# Editing a nanobody against the flagellar protein FlgN

The target was the flagellar protein FlgN from Spirochaetota, possibly just one domain of it, and the binder was a 120-residue nanobody. Every structure and every effect on binding here is a computed estimate, presumably a reasonable one, and none was measured.

Target sequence: MDPRTEFVMKLENNLRTGIEVLAELISSQKRMYQAVVARDWVAVQEESDLLRTFTENFQDYESRRKVLLSSYAASHPGLTANAVFYTVSCTFSGEDRDRLNALYRENRRLLVVSKSENDALNRYVVNAKHIVSGILETIVPARKNKIYTRKGAIAQTASECLVVNRSF

Starting nanobody: DVQLVESGGGLVQPGGSLRLSCAASGDTFSLLSMGWYRQAPGKQRELVATINSYGYTYYADSVKGRFTISRDNAKNTVYLQMNSLRPEDTAVYYCNARLLLGGADTPDYWGQGTLVTVSS

Computed backbone of the complex, before any changes:
């Protein structure tokens, strides 16, 4: 197999695998969101472990892609060692270029989707803390100057140690 | 290990339909990312469609709207429904499986292939 065909196959395989790993990441993010809403902390821990694994796998595939692109660029006059994907894909024509570009676009789309899923979870967690704090102040009025500490000093305490469901 | 056996290939006229099946062995099917590739004579093997363990699908542009990948975890089987077939869809179709939790060094699993011929 000639070196150019081998490179296209390796890059295509890398991009396809990135899509598959990102899809698993997004699926896990959705399940984690559902687990948080349901207060199923065992499921949250399980999904957190899967998210870590898929994140590490994706980062490894991204690093391998950077090595592939830089190795290709080093052997081709007119390309820099840090050539971006489209600079490399434009050196190919026809079906190879179209396949590589389509796979890359899907990678980028899934990255945006994953960021959106992460942002939704973070907003839900922040809003849940806000609602609980508001309920607490309604039921058990507290001084506005309460100082929160990292370790939950007393019942008028740090954000991580905010006392919820505290008896009156 | 995973063993993959494809079936459902054959000869079909342009505009026709065919359904490929891939039976997977082993007890890890629900963890696998499954896919279909094809290789036409004198061409490189190319991705057709994938479906992850959660049901997310990806399709090559050349088959979007015509092909549908699906999976049945109870039967350890993945399907490729091919509609509106064209002569350029003629190829050997291969089932592929990956255990993505295993990382980049985990090898792919491949079936032996099933021939699809689209000709009048």
């Amino acid at each position: 197999m000639d070196p150019r065909t081998e490179f296209v196959m390796k890059l295509e395989n890398n991009l396809r695998t990135g899509i598959e790993v990102l899809a698993e990441l997004i699926s896990s993010q959705k399940r984690m969101y559902q687990a948080v809403v349901a207060r199923d902390w065992v499921a949250v821990q399980e999904e957190s472990d899967l998210l870590r694994t898929f994140t590490e796998n994706f980062q490894d595939y991204e690093s391998r892609r950077k090595v592939l692109l830089s190795s290709y660029a080093a052997s081709h006059p007119g390309l820099t060692a840090n050539a971006v994907f489209y600079t490399v894909s434009c050196t190919f024509s026809g079906e190879d270029r179209d396949r590589l570009n389509a796979l890359y676009r899907e990678n980028r789309r899934l990255l945006v989707v994953s960021k959106s899923e992460n942002d939704a979870l973070n907003r839900y967690v922040v809003n849940a803390k806000h609602i609980v704090s508001g309920i607490l102040e309604t039921i058990v009025p507290a001084r506005k100057n309460k100082i929160y500490t990292r370790k939950g000093a007393i019942a008028q305490t740090a954000s991580e140690c905010l006392v919820v469901n505290r008896s009156f | 290990d995973v063993q993959l056996v494809e079936s459902g290939g054959g000869l079909v006229q342009p505009g026709g339909s065919l359904r490929l099946s891939c039976a997977a062995s082993g007890d890890t099917f629900s963890l696998l990312s499954m896919g279909w590739y094809r290789q036409a004579p004198g061409k490189q093997r190319e991705l057709v469609a994938t479906i992850n363990s959660y049901g997310y699908t990806y399709y090559a542009d050349s088959v979007k709207g015509r092909f549908t990948i699906s999976r049945d975890n109870a039967k350890n089987t993945v399907y490729l429904q091919m509609n509106s077939l064209r002569p350029e869809d003629t190829a050997v179709y291969y089932c592929n499986a990956r255990l993505l939790l295993g990382g980049a060094d985990t090898p792919d699993y491949w079936g032996q292939g099933t021939l699809v011929t689209v000709s009048s």

Residues are numbered sequentially along each chain, without an antibody numbering scheme.

The starting design lay across a helical face of FlgN. From CDR1, S33 hydrogen-bonded to target E20. In CDR2, N52 and S53 met target E24, Y54 rested against target S27 and R31, and Y56 and Y58 covered a patch formed by target I19, A23, L103, E106 and L110.

In CDR3, R98 hydrogen-bonded to target T17, and the stretch from L100 to D105 reached across to the helix carrying target F54, N57, Y61 and R64. The nanobody's Y37, L47 and D108 gathered around target R16, while its K43 paired with target E95.

Each step edited the best design so far, called the parent sequence, and was judged against it.

## 1. S33P+Y58E

In the starting design, S33 hydrogen-bonded to target E20, and the ring of Y58 lay against target I19, L103 and E106. The binder bearing S33P+Y58E was predicted to engage FlgN far less tightly than the parent sequence, and both edits were dropped.

No reliable complex emerged, so there were no new contacts to inspect. Proline has no hydroxyl to offer target E20, and glutamate would put a negative charge beside target E106 and a greasy patch. Either could have done the damage.

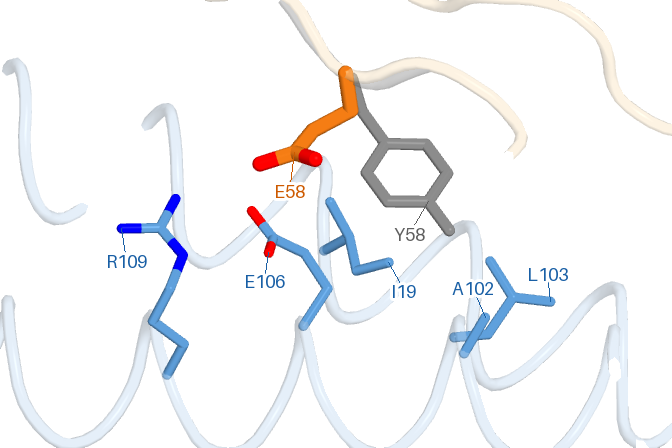
Y58E laid onto the earlier design's pose near target I19, A102, L103, E106 and R109, with the old side chain gray, the new one orange and target residues blue. Only one of the repeated predictions is pictured each time, with dashes for its possible hydrogen bonds; the discussion ignores those that don't recur across predictions.

## 2. Y54N

The nanobody's Y54 rested against target S27 and R31 without hydrogen-bonding to either. On this prediction, Y54N would make binding stronger, and it entered the parent sequence.

The asparagine kept the contact with target S27 and added hydrogen bonds to target E24 and R31. Elsewhere, the nanobody's N96 gained a hydrogen bond to target R16. A small amide that both donates and accepts hydrogen bonds probably suited this polar spot better than a bulky ring did.

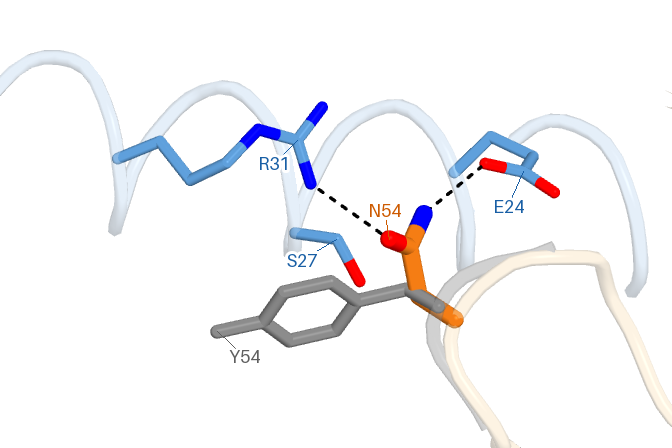
Y54N with target E24, S27 and R31.

## 3. N54L+Y56F

The newly installed N54 bonded to target E24 and R31 and touched S27. Nearby, Y56 lay over target I19, A23 and L110 and hydrogen-bonded to E106. The computed consequence of N54L+Y56F for complex formation was a large loss, so the parent sequence stood.

The variant could not be placed on FlgN with any confidence. Both edits removed hydrogen-bonding groups, an amide and a hydroxyl, which may have left charged target residues without partners. This step alone could not apportion the blame.

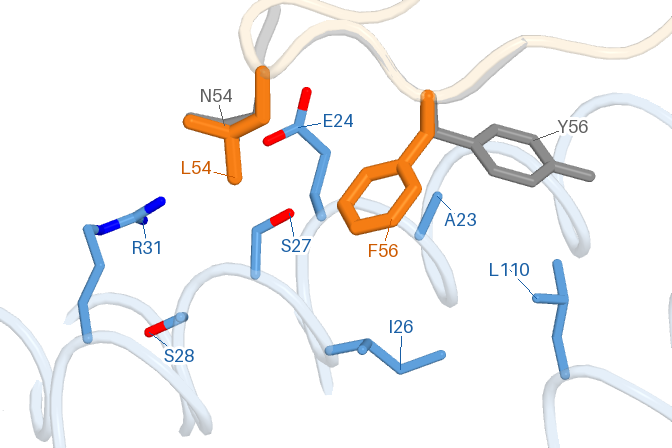
N54L+Y56F laid onto the earlier design's pose, near target residues including A23, E24, S27, R31 and L110.

## 4. R98K

R98 in CDR3 now hydrogen-bonded to target N13 and T17, formed a salt bridge with E20, and lay against R16 despite their like charges. Variant R98K behaved in the model as a compromised binder and was not kept.

The lysine merely touched target T17. The nanobody also lost the contact from Y58 to target I19, and the hydrogen bonds from N96 to target R16 and from the A104 backbone to target Y61. Positive charge was apparently not enough: arginine's flat guanidinium group can serve several partners at once, which lysine's single amine does less well.

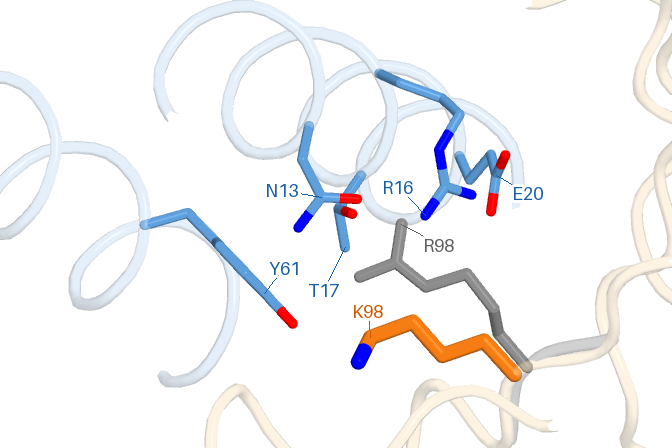
R98K with target N13, R16, T17, E20 and Y61.

## 5. R98S+A104G

Here an edit to R98, the partner of target N13, R16, T17 and E20, came with one to A104, which sat against target Y61 and R64 and bonded to Y61 through its backbone. The binder bearing R98S+A104G was expected to hold FlgN much less tightly than the parent sequence, and was set aside.

No dependable binding mode was found. Serine is probably too short to reach the arginine's partners, while glycine removes a methyl group and may loosen the loop. The two effects could not be separated here.

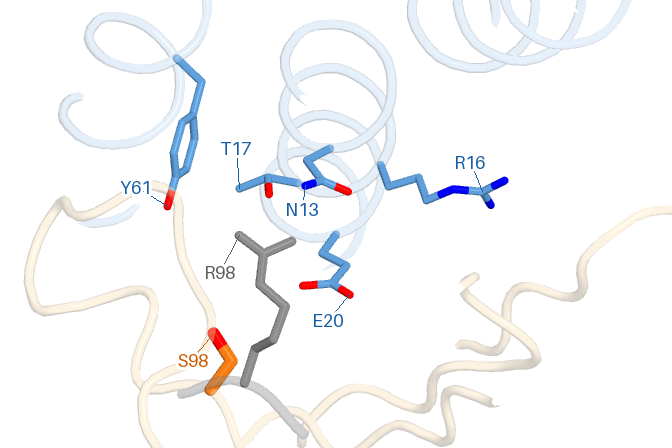
R98S with target N13, R16, T17, E20 and Y61.

## 6. Y56F

This edit removed only the hydroxyl of Y56, the residue that covered target I19, A23 and L110 and hydrogen-bonded to E106. On this prediction, Y56F would make binding far weaker, and the tyrosine stayed.

The phenylalanine still lay against target A23 and L110, but the E106 bond and the I19 contact were gone, as was the bond from the nanobody's R98 to target N13. The hydroxyl seemed to anchor the ring at the charged rim of the hydrophobic patch. Its loss could by itself account for step 3, leaving the effect of N54L unknown.

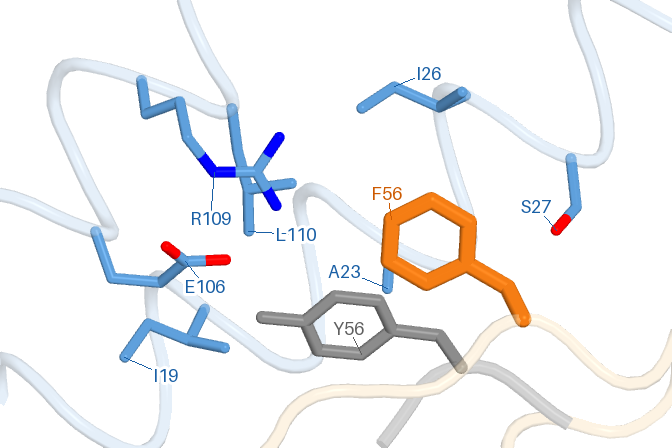
Y56F with target residues including I19, A23, E106, R109 and L110.

## 7. S33M

The small S33 side chain hydrogen-bonded to target E20, the glutamate that also paired with the nanobody's R98. For complex formation, the predicted result of S33M was a severe loss, and the edit was discarded.

The modelling gave no trustworthy arrangement of the two proteins. Methionine cannot replace the hydroxyl's bond, and its length may have crowded the site. The proline in step 1 also lacked that hydroxyl, so both results fitted a need for a small polar residue.

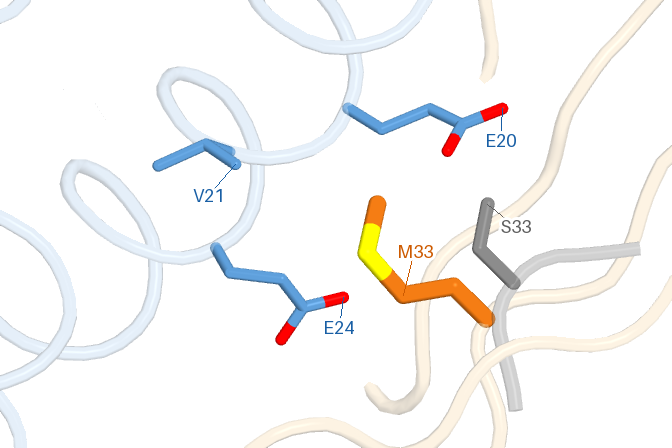
S33M with target E20, V21 and E24.

## 8. R98T+A104G

Threonine replaced R98 in its cluster of target N13, R16, T17 and E20, and glycine replaced A104 beside target Y61 and R64. Variant R98T+A104G behaved computationally as a badly compromised binder, leaving the parent sequence unchanged.

Again the position of the nanobody was too uncertain to read. Threonine, like serine, is short and neutral and presumably could not span the cluster, although the glycine might also have contributed.

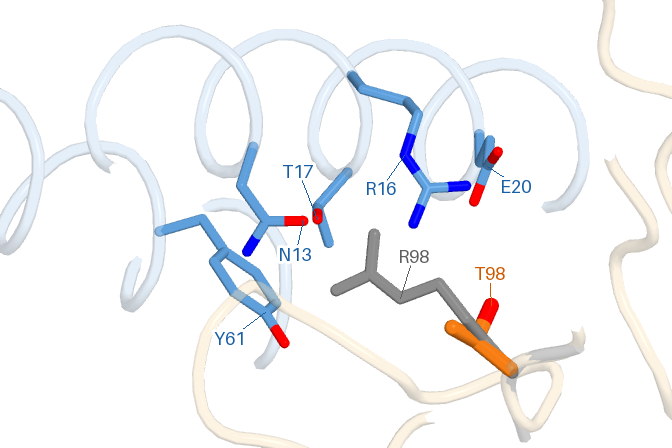
R98T laid onto the earlier design's pose near target N13, R16, T17, E20 and Y61.

## 9. D108E

In the current parent sequence, the nanobody's D108 only grazed target N13 and R16. The binder bearing D108E was modelled as engaging FlgN less tightly than its parent, so the aspartate was retained.

The longer glutamate did form a salt bridge with target R16. However, N96 lost its bond to that arginine, R98 lost its bond to target N13, and A104 no longer nestled against target Y61. The new ion pair seemed to come at the expense of a more useful network.

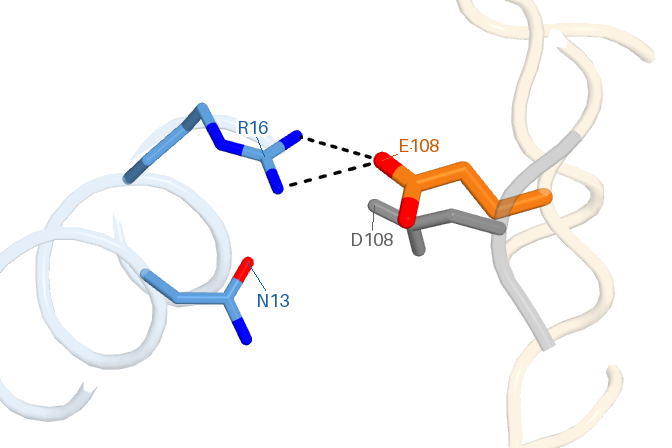
D108E with target N13 and R16.

## 10. N52F

The nanobody's N52 lay against target E24, its only steady contact at this stage. On this prediction, N52F would weaken binding greatly, and it was not carried forward.

No well-defined complex resulted. The modest original contact did not explain so large an effect, but a phenyl ring may have been too big to fit against the helix, and it offers a glutamate no hydrogen bond.

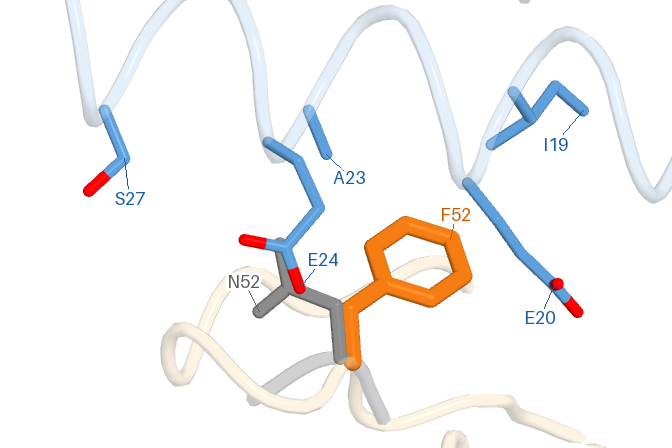
N52F with target I19, E20, A23, E24 and S27.

## 11. R98S

This time R98, with its links to target N13, R16, T17 and E20, became serine while A104 was left alone. The expected consequence for the complex was a large loss, and the arginine remained.

As in step 5, the nanobody had no convincing placement. The serine was therefore sufficient for that outcome, probably because it could not reach across the polar cluster. Whether A104G did any harm of its own stayed open.

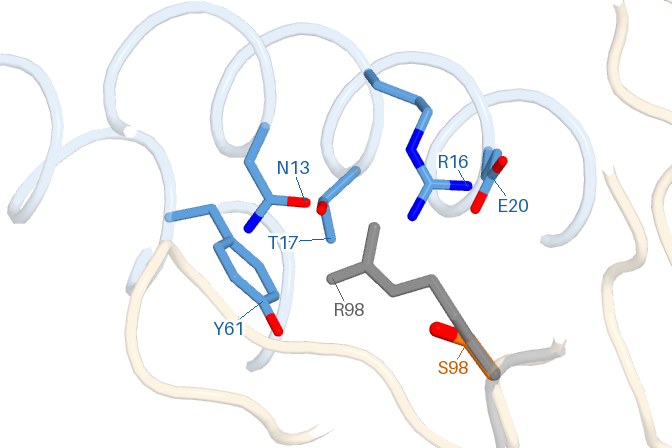
R98S laid onto the earlier design's pose near target N13, R16, T17, E20 and Y61.

## 12. G102R

G102 in CDR3 had no persistent contact with FlgN. Variant G102R behaved in the prediction as an improved binder and became the parent sequence, now carrying Y54N+G102R.

The arginine made no persistent contact either. Indeed, N54 lost its hydrogen bond to target R31, and A104 no longer leaned on target R64. The contacts did not explain the gain, though replacing a flexible glycine might have steadied the loop.

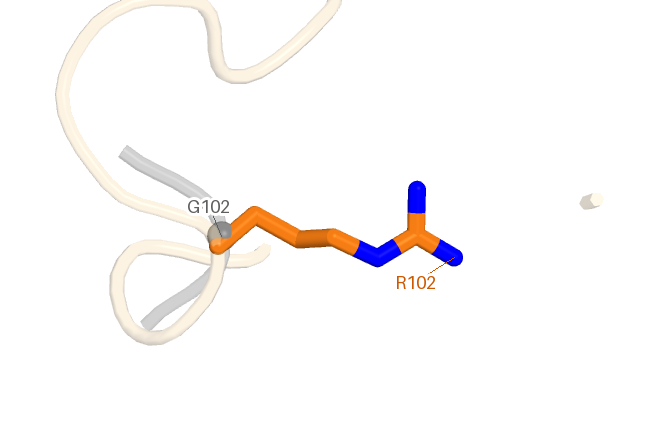
G102R, with no target residue close enough to be drawn.

## 13. S53R+P107E

The nanobody's S53 hydrogen-bonded to target E24 through both backbone and side chain, whereas P107 made no lasting contact with the target. The binder bearing S53R+P107E was predicted to engage FlgN more tightly than the parent sequence, and both edits were kept.

R53 lay along target E24 and formed a salt bridge with it, while E107 still had no steady partner. S33 gained a hydrogen bond to target R16 and closer contact with E20, and framework E46 met target R99. In exchange, Y37 and L47 no longer pressed against target R16, nor N54 against target S27. The salt bridge was a plausible source of the gain, but neither edit was tested alone.

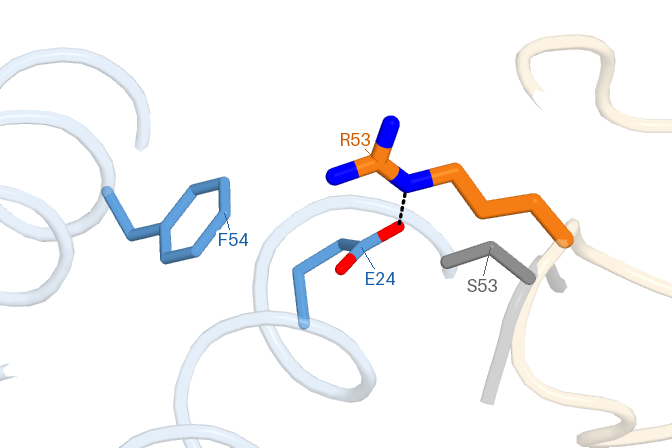
S53R with target E24 and F54.

## 14. Y58M

The Y58 ring still lay across target I19, L103 and E106. On this prediction, Y58M would make binding weaker, so the parent sequence kept its tyrosine.

Methionine preserved the contacts with target I19 and L103 but not E106. The neighboring Y56 lost a hydrogen bond to target R109, E46 left target R99, and N54 traded the backbone of target A23 for E24 and S27. A restored salt bridge from D105 to target R64 did not compensate. A broad ring probably covered this partly greasy, partly charged patch better than a flexible chain, a reading also compatible with step 1.

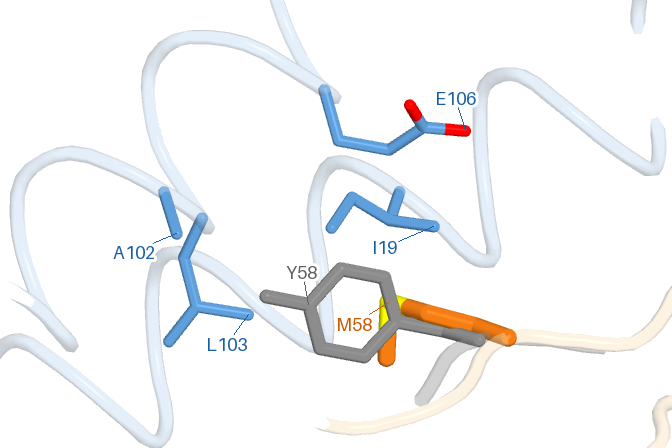
Y58M with target I19, A102, L103 and E106.

## 15. R98N

R98 had kept its hydrogen bonds to target N13 and T17, its salt bridge to E20 and its contact with R16. The computed effect of R98N on complex formation was a heavy loss, and the edit was rejected.

The asparagine only brushed target R16. S33 lost its bond to that arginine and its snug fit against target E20, and Q44 parted from target T5, although N54 picked up target E24 and S27. As with lysine, serine and threonine, the replacement apparently lacked arginine's combination of reach, charge and hydrogen-bond donors.

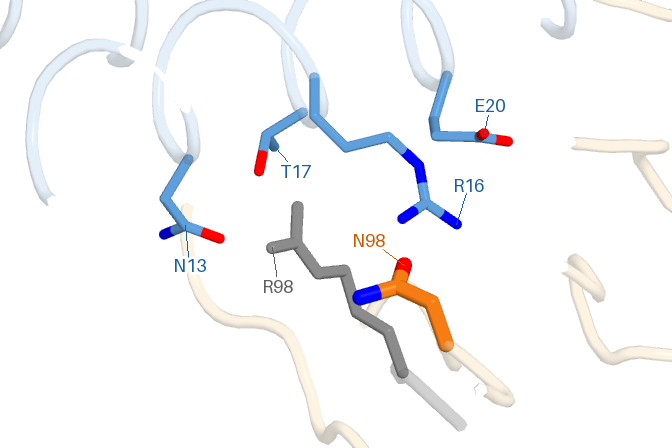
R98N with target N13, R16, T17 and E20.

## The resulting design

The best design came from step 13 and carried S53R+Y54N+G102R+P107E. It was predicted to bind far better than the starting nanobody, with a confidently modelled interface.

Final sequence: DVQLVESGGGLVQPGGSLRLSCAASGDTFSLLSMGWYRQAPGKQRELVATINRNGYTYYADSVKGRFTISRDNAKNTVYLQMNSLRPEDTAVYYCNARLLLRGADTEDYWGQGTLVTVSS

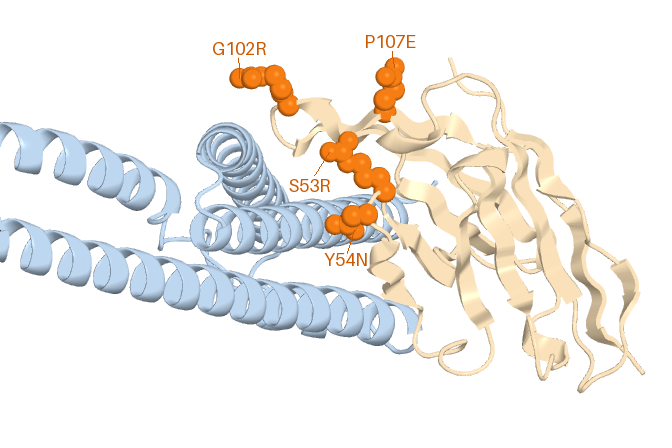
The whole final complex, with FlgN pale blue, the nanobody pale orange and the side chains that differ from the start as orange spheres.

## What FlgN wants from a binder

The predictions favored a polar network around target N13, R16, T17 and E20, with arginine at nanobody position 98 and a small hydroxyl-bearing residue at 33. Over target I19, A23, L103 and L110 they favored tyrosines at nanobody positions 56 and 58, with the hydroxyl of 56 available to target E106 and R109.

Near target E24 and S27, the preferred nanobody residues were asparagines at 52 and 54. Arginine at 53 paired with target E24, though its benefit was seen only alongside P107E. Arginine at 102 was favored for reasons the contacts did not reveal.

The predictions argued against replacing the nanobody's R98, even with lysine, against bulky hydrophobic residues at 33 or 52, and against removing the hydroxyl at 56 or the ring at 58. They also disfavored lengthening D108, where an added salt bridge came with the loss of neighboring hydrogen bonds.